# Fitting an antibody to a YgiT-type zinc finger protein

How does an antibody cover a surface where oily side chains lie among charged ones? Burying the first kind is favorable, but stripping water from the second costs energy unless a polar partner takes its place. That is our problem on the YgiT-type zinc finger domain-containing protein from Eubacteriales, at a site spread across helix, strand and loop.

Here is the target: MCMYCKNDKYKESTTTHVVNYKNCIIVVKNVPCLECEQCGEKYYSDAVVEKLERIVESVKKLMQEIAVVDYAMTA

And here is our starting antibody Fv: VH: QVQLQESGAGLVKPSETLSLTCGVAGGSVSLRTWSWIRQPPGKGLEWIGEINFFGNTHYNPSLKSRVTISVDTSKSQFSLKLSSVTAADTAVYYCARRLSAGPHGRGLLYWGQGTLVTVSS VL: DIQMTQSPSILSASVGDRVTITCRASQSISHYLAWYQQKPGKAPTLVIYDASTLQSGVPSRFSGTESGTEFTLTISSLQPDDFATYYCQQHYSLPWTFGQGTKLEIK

Here is the predicted structure of the unmutated complex.
Amino acid sequence: MCMYCKNDKYKESTTTHVVNYKNCIIVVKNVPCLECEQCGEKYYSDAVVEKLERIVESVKKLMQEIAVVDYAMTA
Amino acid sequence: QVQLQESGAGLVKPSETLSLTCGVAGGSVSLRTWSWIRQPPGKGLEWIGEINFFGNTHYNPSLKSRVTISVDTSKSQFSLKLSSVTAADTAVYYCARRLSAGPHGRGLLYWGQGTLVTVSS
Amino acid sequence: DIQMTQSPSILSASVGDRVTITCRASQSISHYLAWYQQKPGKAPTLVIYDASTLQSGVPSRFSGTESGTEFTLTISSLQPDDFATYYCQQHYSLPWTFGQGTKLEIK
Repeated sequence: MCMYCKNDKYKESTTTHVVNYKNCIIVVKNVPCLECEQCGEKYYSDAVVEKLERIVESVKKLMQEIAVVDYAMTA
Repeated sequence: QVQLQESGAGLVKPSETLSLTCGVAGGSVSLRTWSWIRQPPGKGLEWIGEINFFGNTHYNPSLKSRVTISVDTSKSQFSLKLSSVTAADTAVYYCARRLSAGPHGRGLLYWGQGTLVTVSS
Repeated sequence: DIQMTQSPSILSASVGDRVTITCRASQSISHYLAWYQQKPGKAPTLVIYDASTLQSGVPSRFSGTESGTEFTLTISSLQPDDFATYYCQQHYSLPWTFGQGTKLEIK
């Protein structure tokens, strides 16, 4: 149940996650999320957060000003 | 592991703005929901509000018009501003992170050590 | 707002005792209840979430149960380290709200 609006229906969706890190902008596309059908609040599973953290850390090492990657990227 | 550290002025004059920063080590500030909680001396805990990983904020209605929570991802920090303070705002202020990013929050796992802010005329 | 009411406010007990602390919600909150332990001068630490799930590293002598809107924290054999103030917190709907606390003191 959504802690913001108490609706119990979620849809599986994807979202774009953006990280600003010093002079680097990292854009991760197609991140799986749950979206509350009533209020639109989005949630990540713990597994998604763990993978997203690995993707972000690996992209930081490339030291690019802007990086756009897909969540499906092997990290 | 994740470590949180509050910083800011410990003394604030009435009617001014209380401003605190929480430094985050050992994790990404952009991937979690970050909370502020306060505890007046000798009293219980009050949730102030939170900011989630999409930048959406939610505040305790008892404080709503006076609270601003924000994130600075480039500095690995999130912050609290509480405007128009009175003596009733004297408390230990904690920053914290929710256990889970999912729809059920599951409580507050990581807490800063807390910082006392005194509002004194 | 969901009001959380703890009882007792103060509980005196001896090492080895079985102690029970109760928290009642003003409405149904399902199983979305957390328990915290707080020692003087320190931040709270998470003991239990989802009413009965022990946080990693918490000794097995701690347990949580629920019945309707009443939630119970039990310590089966009290140790010296367990003397502290305990707070419940609902994580069902915003704003998050805490019980007023139960101080567990050495007798």

The structures are computed, so every effect on binding is a prediction rather than a measurement. Binder residues carry the label VH or VL, unlabelled residues belong to the target, and numbering runs sequentially along each chain. Each variant is built on, and compared with, the best design so far, which we call the parent.

## VL serine 93 to arginine

We begin in CDR-L3, where VL serine 93 to arginine is predicted to leave binding about the same. The serine rests against Lys6. Arginine also reaches Met3, but brings its positive charge near the lysine, and VH Glu50 loses its hydrogen bond to Tyr4. Gains and costs may cancel, and we keep the parent.

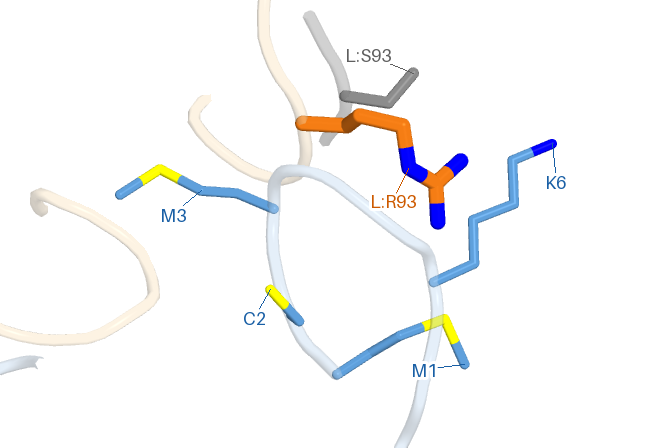
VL serine 93 (gray) to arginine (orange), with target Met1, Cys2, Met3 and Lys6 in blue. Dashes in these pictures mark polar contacts in a single prediction; only those that persist from model to model count as bonds in the text.

## VH proline 103 to tyrosine

In CDR-H3, VH proline 103 to tyrosine is predicted to be harmless, with no clear benefit. Proline lies against Tyr10 and Tyr43. The larger ring adds Leu34, while VL Trp96 loses contact with Met3, so packing seems merely to move around. The parent stays.

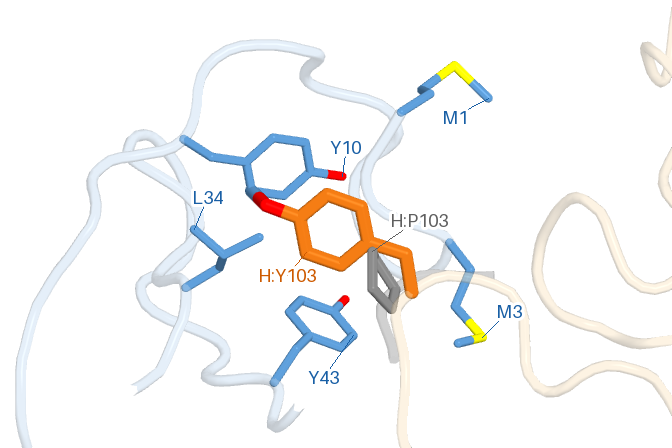
VH proline 103 to tyrosine, with target Met3, Tyr10, Leu34 and Tyr43.

## VH phenylalanine 53 to proline

With VH phenylalanine 53 to proline, in CDR-H2, the antibody is predicted to bind much more tightly. Phenylalanine touches Tyr43 and Tyr44, and proline keeps only Tyr44. But look at the surroundings: VH Phe54 now meets Tyr43, and the backbone of VH Ala101 hydrogen-bonds to Asp46. Proline is compact and restricts its own backbone, which may let the loops settle better against the target. This variant becomes the parent.

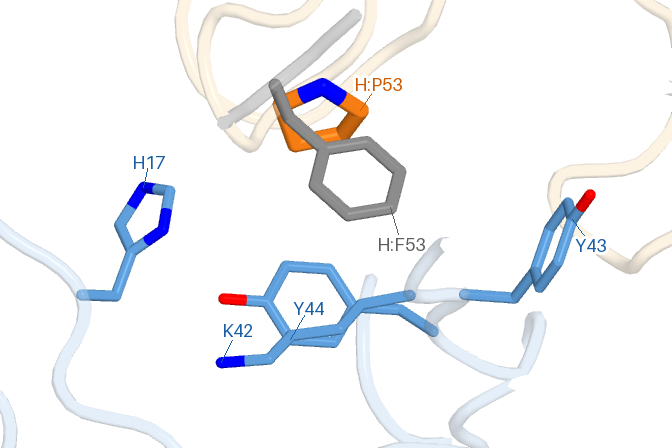
VH phenylalanine 53 to proline, with target His17, Lys42, Tyr43 and Tyr44.

## VH phenylalanine 54 to leucine and histidine 58 to isoleucine

Staying in CDR-H2, we pair VH phenylalanine 54 to leucine with VH histidine 58 to isoleucine, and the modelled interface deteriorates sharply. Leucine retains Lys42 and Tyr44 but loses Tyr43. Isoleucine still touches Tyr4, yet cannot make histidine's hydrogen bond to Glu41, although VH Asn56 picks one up. Either missing ring could be responsible, and both edits are dropped.

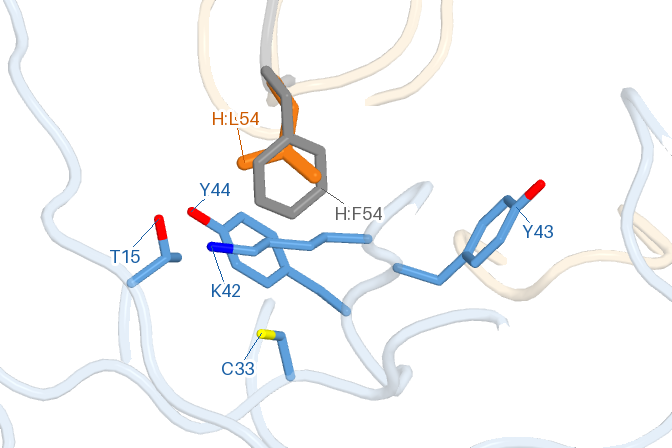
VH phenylalanine 54 to leucine, with target Lys42, Tyr43 and Tyr44.

## VH arginine 32 to isoleucine and phenylalanine 54 to valine

Together, VH arginine 32 to isoleucine and VH phenylalanine 54 to valine are predicted to destabilize the complex severely. The arginine, in CDR-H1, lies on Val49 and forms a salt bridge with Glu53, whereas isoleucine finds no lasting partner. Valine gives up Tyr43 and Tyr44 and only grazes Lys42. Both replacements look too short, and a backbone hydrogen bond gained between VH Gly102 and Tyr44 does not rescue them. We keep neither.

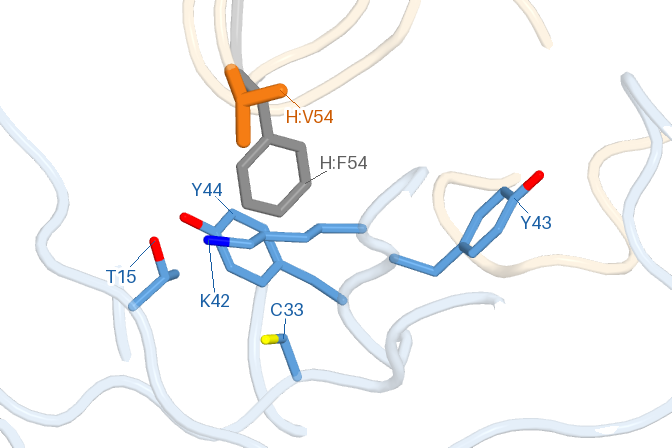
VH phenylalanine 54 to valine, with target Lys42, Tyr43 and Tyr44.

## VL serine 93 to aspartate

Back in CDR-L3, VL serine 93 to aspartate outperforms the parent in silico. Here serine only brushes Met3 and Lys6, while aspartate forms a salt bridge with the lysine. Complementary charge is a plausible explanation, since arginine brings no gain at this position. Other contacts shift too: VH Arg32 moves its salt bridge from Glu53 to Asp46, the VH Ser28 backbone bonds to Glu53, and VH Ser100 and VH His104 lose hydrogen bonds. We carry the aspartate forward.

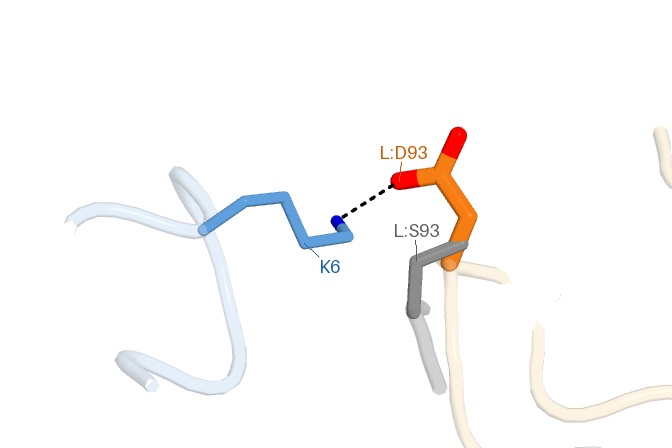
VL serine 93 to aspartate beside target Lys6, with the old binder laid onto the new pose.

## VH leucine 31 to phenylalanine

VH leucine 31 to phenylalanine, in CDR-H1, performs about like the parent in silico. Leucine contacts His17 and the helical residues Val49, Leu52 and Glu53. Phenylalanine extends this to Val19 and Val56, and the VH Ser30 backbone bonds to His17. However, framework residues VH Thr73 and VH Ser74 lose contacts, as does VH Arg106, perhaps offsetting the gain. Leucine stays in the parent.

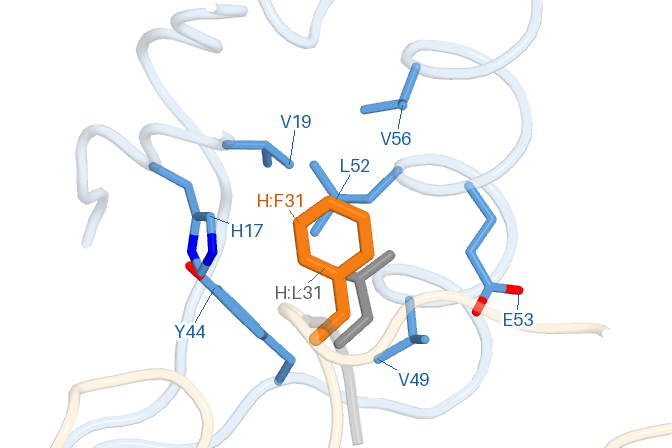
VH leucine 31 to phenylalanine, with target His17, Val19, Val49, Leu52, Glu53 and Val56.

## VH leucine 31 to phenylalanine and histidine 104 to aspartate

Combining VH leucine 31 to phenylalanine with VH histidine 104 to aspartate, in CDR-H3, is predicted to stabilize the complex. The phenylalanine again adds Val19 and Val56, while aspartate, like histidine, scarcely reaches Met1. This time VH Ser100 regains its hydrogen bond to Asp46, and VH Arg106 keeps its bond to the Met1 backbone.

The aspartate is all that separates this variant from the previous one, yet its own contacts do not explain the gain, and we cannot say whether it would help without the phenylalanine. Both edits enter the parent.

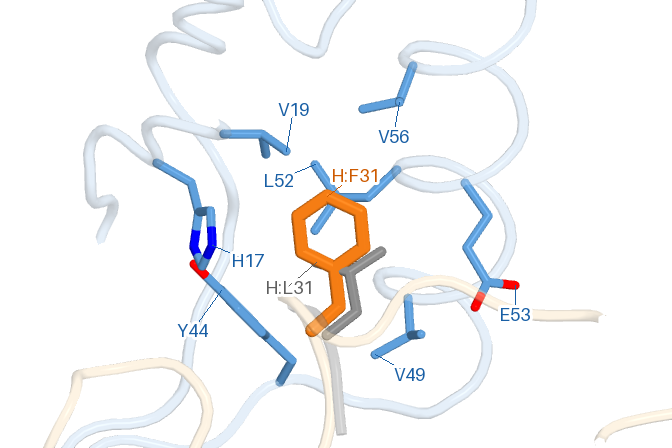
VH leucine 31 to phenylalanine in the paired variant, with target His17, Val19, Leu52 and Val56.

## VL tyrosine 32 to valine

The modelled interface holds roughly steady with VL tyrosine 32 to valine, in CDR-L1. Tyrosine lies against Met1, which valine hardly reaches, and VH Ser100 lets go of Asp46. Those contacts seem to contribute little here. We retain the tyrosine.

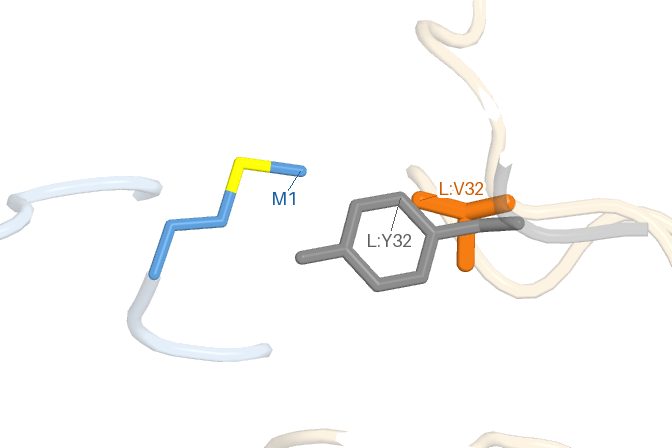
VL tyrosine 32 to valine, with target Met1.

## VH serine 30 to leucine and proline 53 to phenylalanine

A variant carrying VH serine 30 to leucine and VH proline 53 to phenylalanine is predicted to bind far more weakly. In CDR-H1, leucine trades serine's hydrogen bonds to His17 for contact with Tyr21 and Val56. Phenylalanine keeps Tyr44 and adds His17, but VH Ser28 and VH Ser74 lose backbone hydrogen bonds. Undoing the helpful proline probably contributes, though the serine's share is unknown. The parent stands.

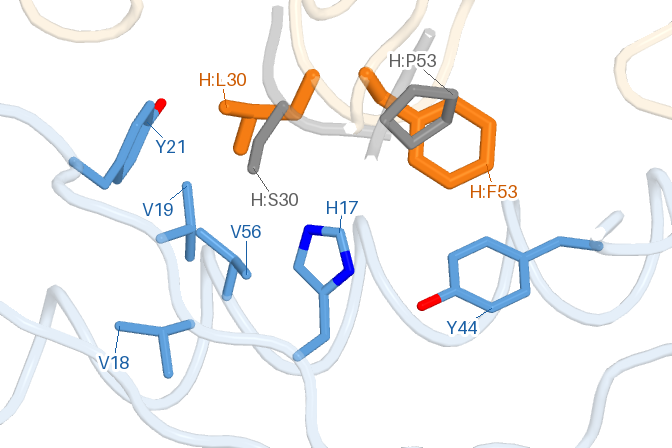
VH serine 30 to leucine and proline 53 to phenylalanine, with target His17, Val19, Tyr21, Tyr44 and Val56.

## VH histidine 58 to tyrosine and VL aspartate 93 to serine

Predicted binding changes little when VH histidine 58 to tyrosine accompanies VL aspartate 93 to serine. Tyrosine preserves the packing against Tyr4 and adds a hydrogen bond to Glu41. Serine replaces the Lys6 salt bridge with a hydrogen bond. A gain on one chain may balance a loss on the other, and neither edit is adopted.

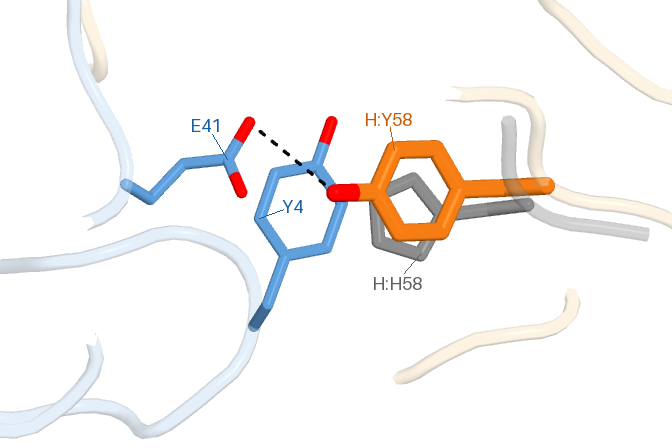
VH histidine 58 to tyrosine, with target Tyr4 and Glu41.

## VL tyrosine 92 to tryptophan

VL tyrosine 92 to tryptophan, in CDR-L3, is predicted to be essentially neutral. Either ring lies against Met1 and Lys6, and the backbone hydrogen bond to Lys6 survives, as we might expect of a bond that needs no particular side chain. The parent is unchanged.

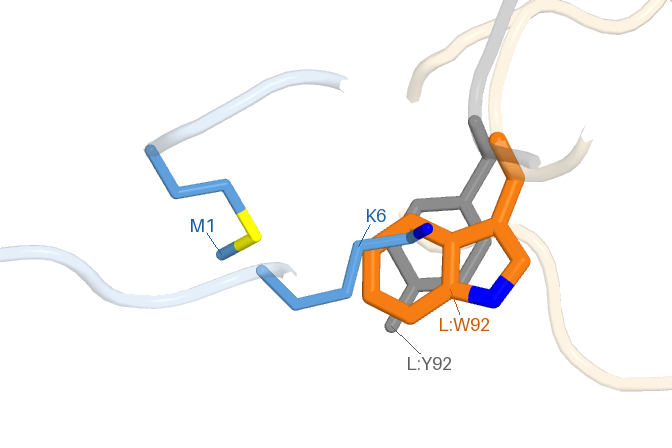
VL tyrosine 92 to tryptophan, with target Met1 and Lys6.

## VH serine 30 to threonine

With VH serine 30 to threonine, the variant roughly ties the parent in silico. Threonine retains a hydroxyl, the hydrogen bonds to His17 and the contact with Val19. Its extra methyl finds no new partner, and we stay with serine.

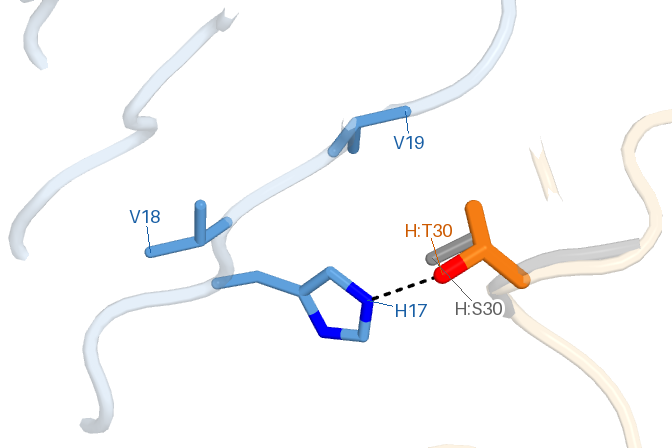
VH serine 30 to threonine, with target His17, Val18 and Val19.

## VH alanine 101 to tyrosine

In CDR-H3, VH alanine 101 to tyrosine is predicted to be harmful. Tyrosine keeps alanine's packing and backbone hydrogen bond with Asp46 and also reaches Val49, while VH Arg32 gains a salt bridge to Glu53. These contacts do not explain the decline; crowding near Asp46 is one possibility. We keep alanine.

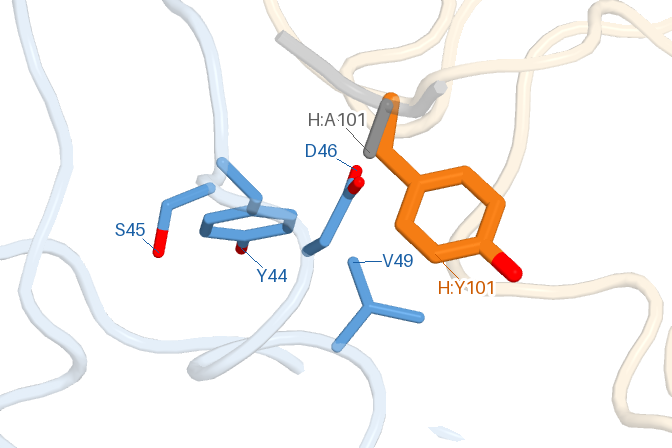
VH alanine 101 to tyrosine, with target Tyr44, Ser45, Asp46 and Val49.

## VH phenylalanine 31 to histidine and proline 53 to asparagine

The pairing of VH phenylalanine 31 to histidine and VH proline 53 to asparagine underperforms in silico by a wide margin. Histidine hydrogen-bonds to His17 but loses Val19, and asparagine still touches Tyr44. Hydrogen bonds from VH Ser30 to His17 and from VH Arg98 to Tyr4 disappear. A polar ring may suit this largely oily patch poorly, or the loop may miss proline's rigidity. Both edits are left behind.

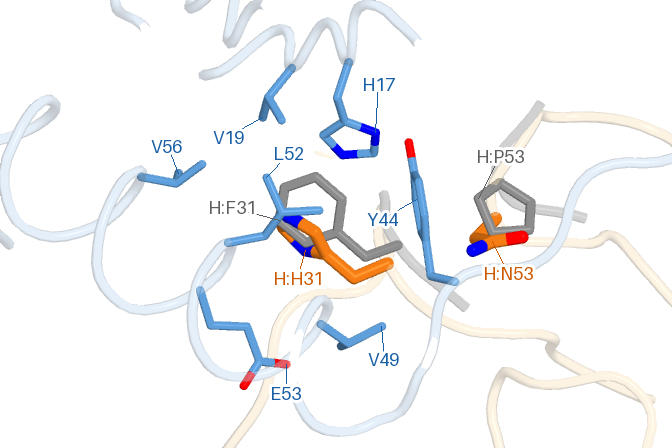
VH phenylalanine 31 to histidine and proline 53 to asparagine, with target His17, Val19, Tyr44 and Leu52.

## VH glycine 27 to glutamine and serine 28 to arginine

In CDR-H1, VH glycine 27 to glutamine plus VH serine 28 to arginine leaves the complex with similar predicted stability. Glutamine, like glycine, only skims Glu53. Arginine keeps serine's backbone bond to Glu53, touches Val56 and pairs with Glu57, but also approaches the positive Lys60. That repulsion, with contacts lost at VH Ser30 and VH Ser100, may cancel the benefit. We keep the parent.

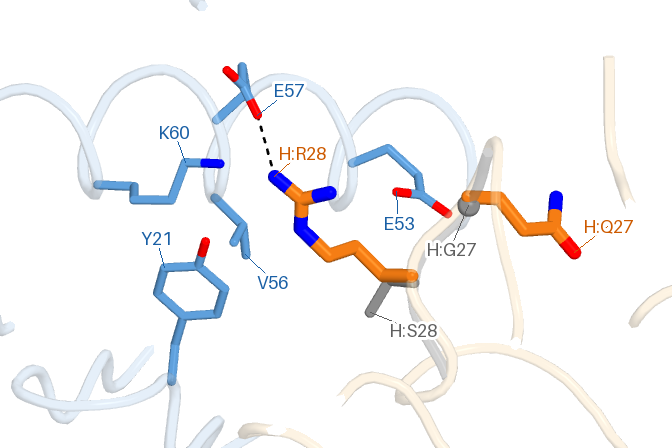
VH glycine 27 to glutamine and serine 28 to arginine, with target Glu53, Val56, Glu57 and Lys60.

## VL tyrosine 32 to leucine and aspartate 93 to tyrosine

With VL tyrosine 32 to leucine and VL aspartate 93 to tyrosine, the modelled interface deteriorates. Leucine loses Met1. The new tyrosine spreads from Met3 to Lys6 and bonds to the Tyr4 backbone, but the salt bridge is gone. In CDR-H3, VH Asp104 gains a hydrogen bond while VH Arg98, VH Gly102 and VH Arg106 lose theirs. Since valine is tolerated at VL position 32, suspicion falls on the new tyrosine, though the pair cannot prove it. Neither edit is kept.

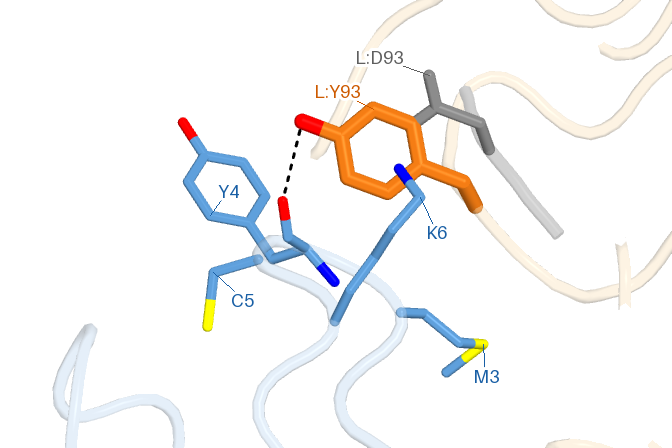
VL aspartate 93 to tyrosine, with target Met3, Tyr4, Cys5 and Lys6.

## What this target wants from a binder

Our best design combines VH leucine 31 to phenylalanine, VH phenylalanine 53 to proline, VH histidine 104 to aspartate and VL serine 93 to aspartate. It is predicted to bind much more tightly than the start, and its interface is modelled with confidence.

Here is its sequence: VH: QVQLQESGAGLVKPSETLSLTCGVAGGSVSFRTWSWIRQPPGKGLEWIGEINPFGNTHYNPSLKSRVTISVDTSKSQFSLKLSSVTAADTAVYYCARRLSAGPDGRGLLYWGQGTLVTVSS VL: DIQMTQSPSILSASVGDRVTITCRASQSISHYLAWYQQKPGKAPTLVIYDASTLQSGVPSRFSGTESGTEFTLTISSLQPDDFATYYCQQHYDLPWTFGQGTKLEIK

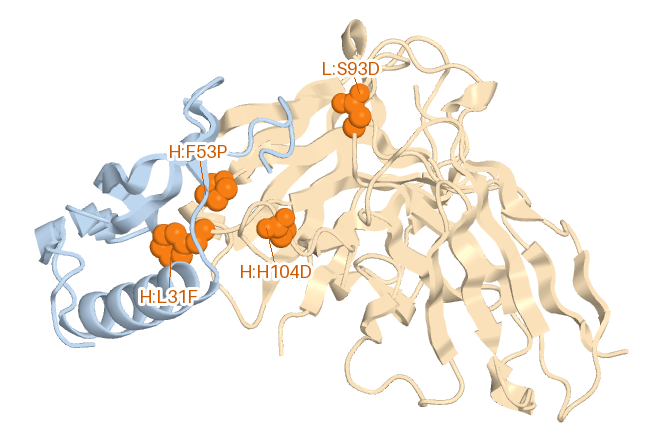
The whole final complex, with the target pale blue, the binder pale orange and side chains that differ from the start as orange spheres.

So what do the predictions favor? Against Tyr44, they favor compact, rigid proline at VH 53, the clearest single gain, with an aromatic neighbor at VH 54. Between His17, Val19 and the helix, they favor a large hydrophobic side chain at VH 31, with phenylalanine pulling ahead only alongside VH Asp104, and a small hydroxyl-bearing residue at VH 30. The preferences at VH 30, 31 and 54 rest partly on paired edits, so they are less certain.

Around this packing, the models favor complementary partners: aspartate at VL 93 for Lys6, arginine at VH 32 for the helix's acidic residues, and a ring capable of hydrogen bonding at VH 58, near Tyr4 and Glu41. They suggest keeping VH 101 small and preserving the backbone hydrogen bonds to His17, Asn20, Tyr44 and Asp46.

They argue against bulk at VH 53 or VH 101, and against combinations that shorten VH 54 or make VH 31 polar. On this target, a larger side chain often touches more surface without improving predicted binding, so judge each edit by what its neighbors lose as well as by what it gains.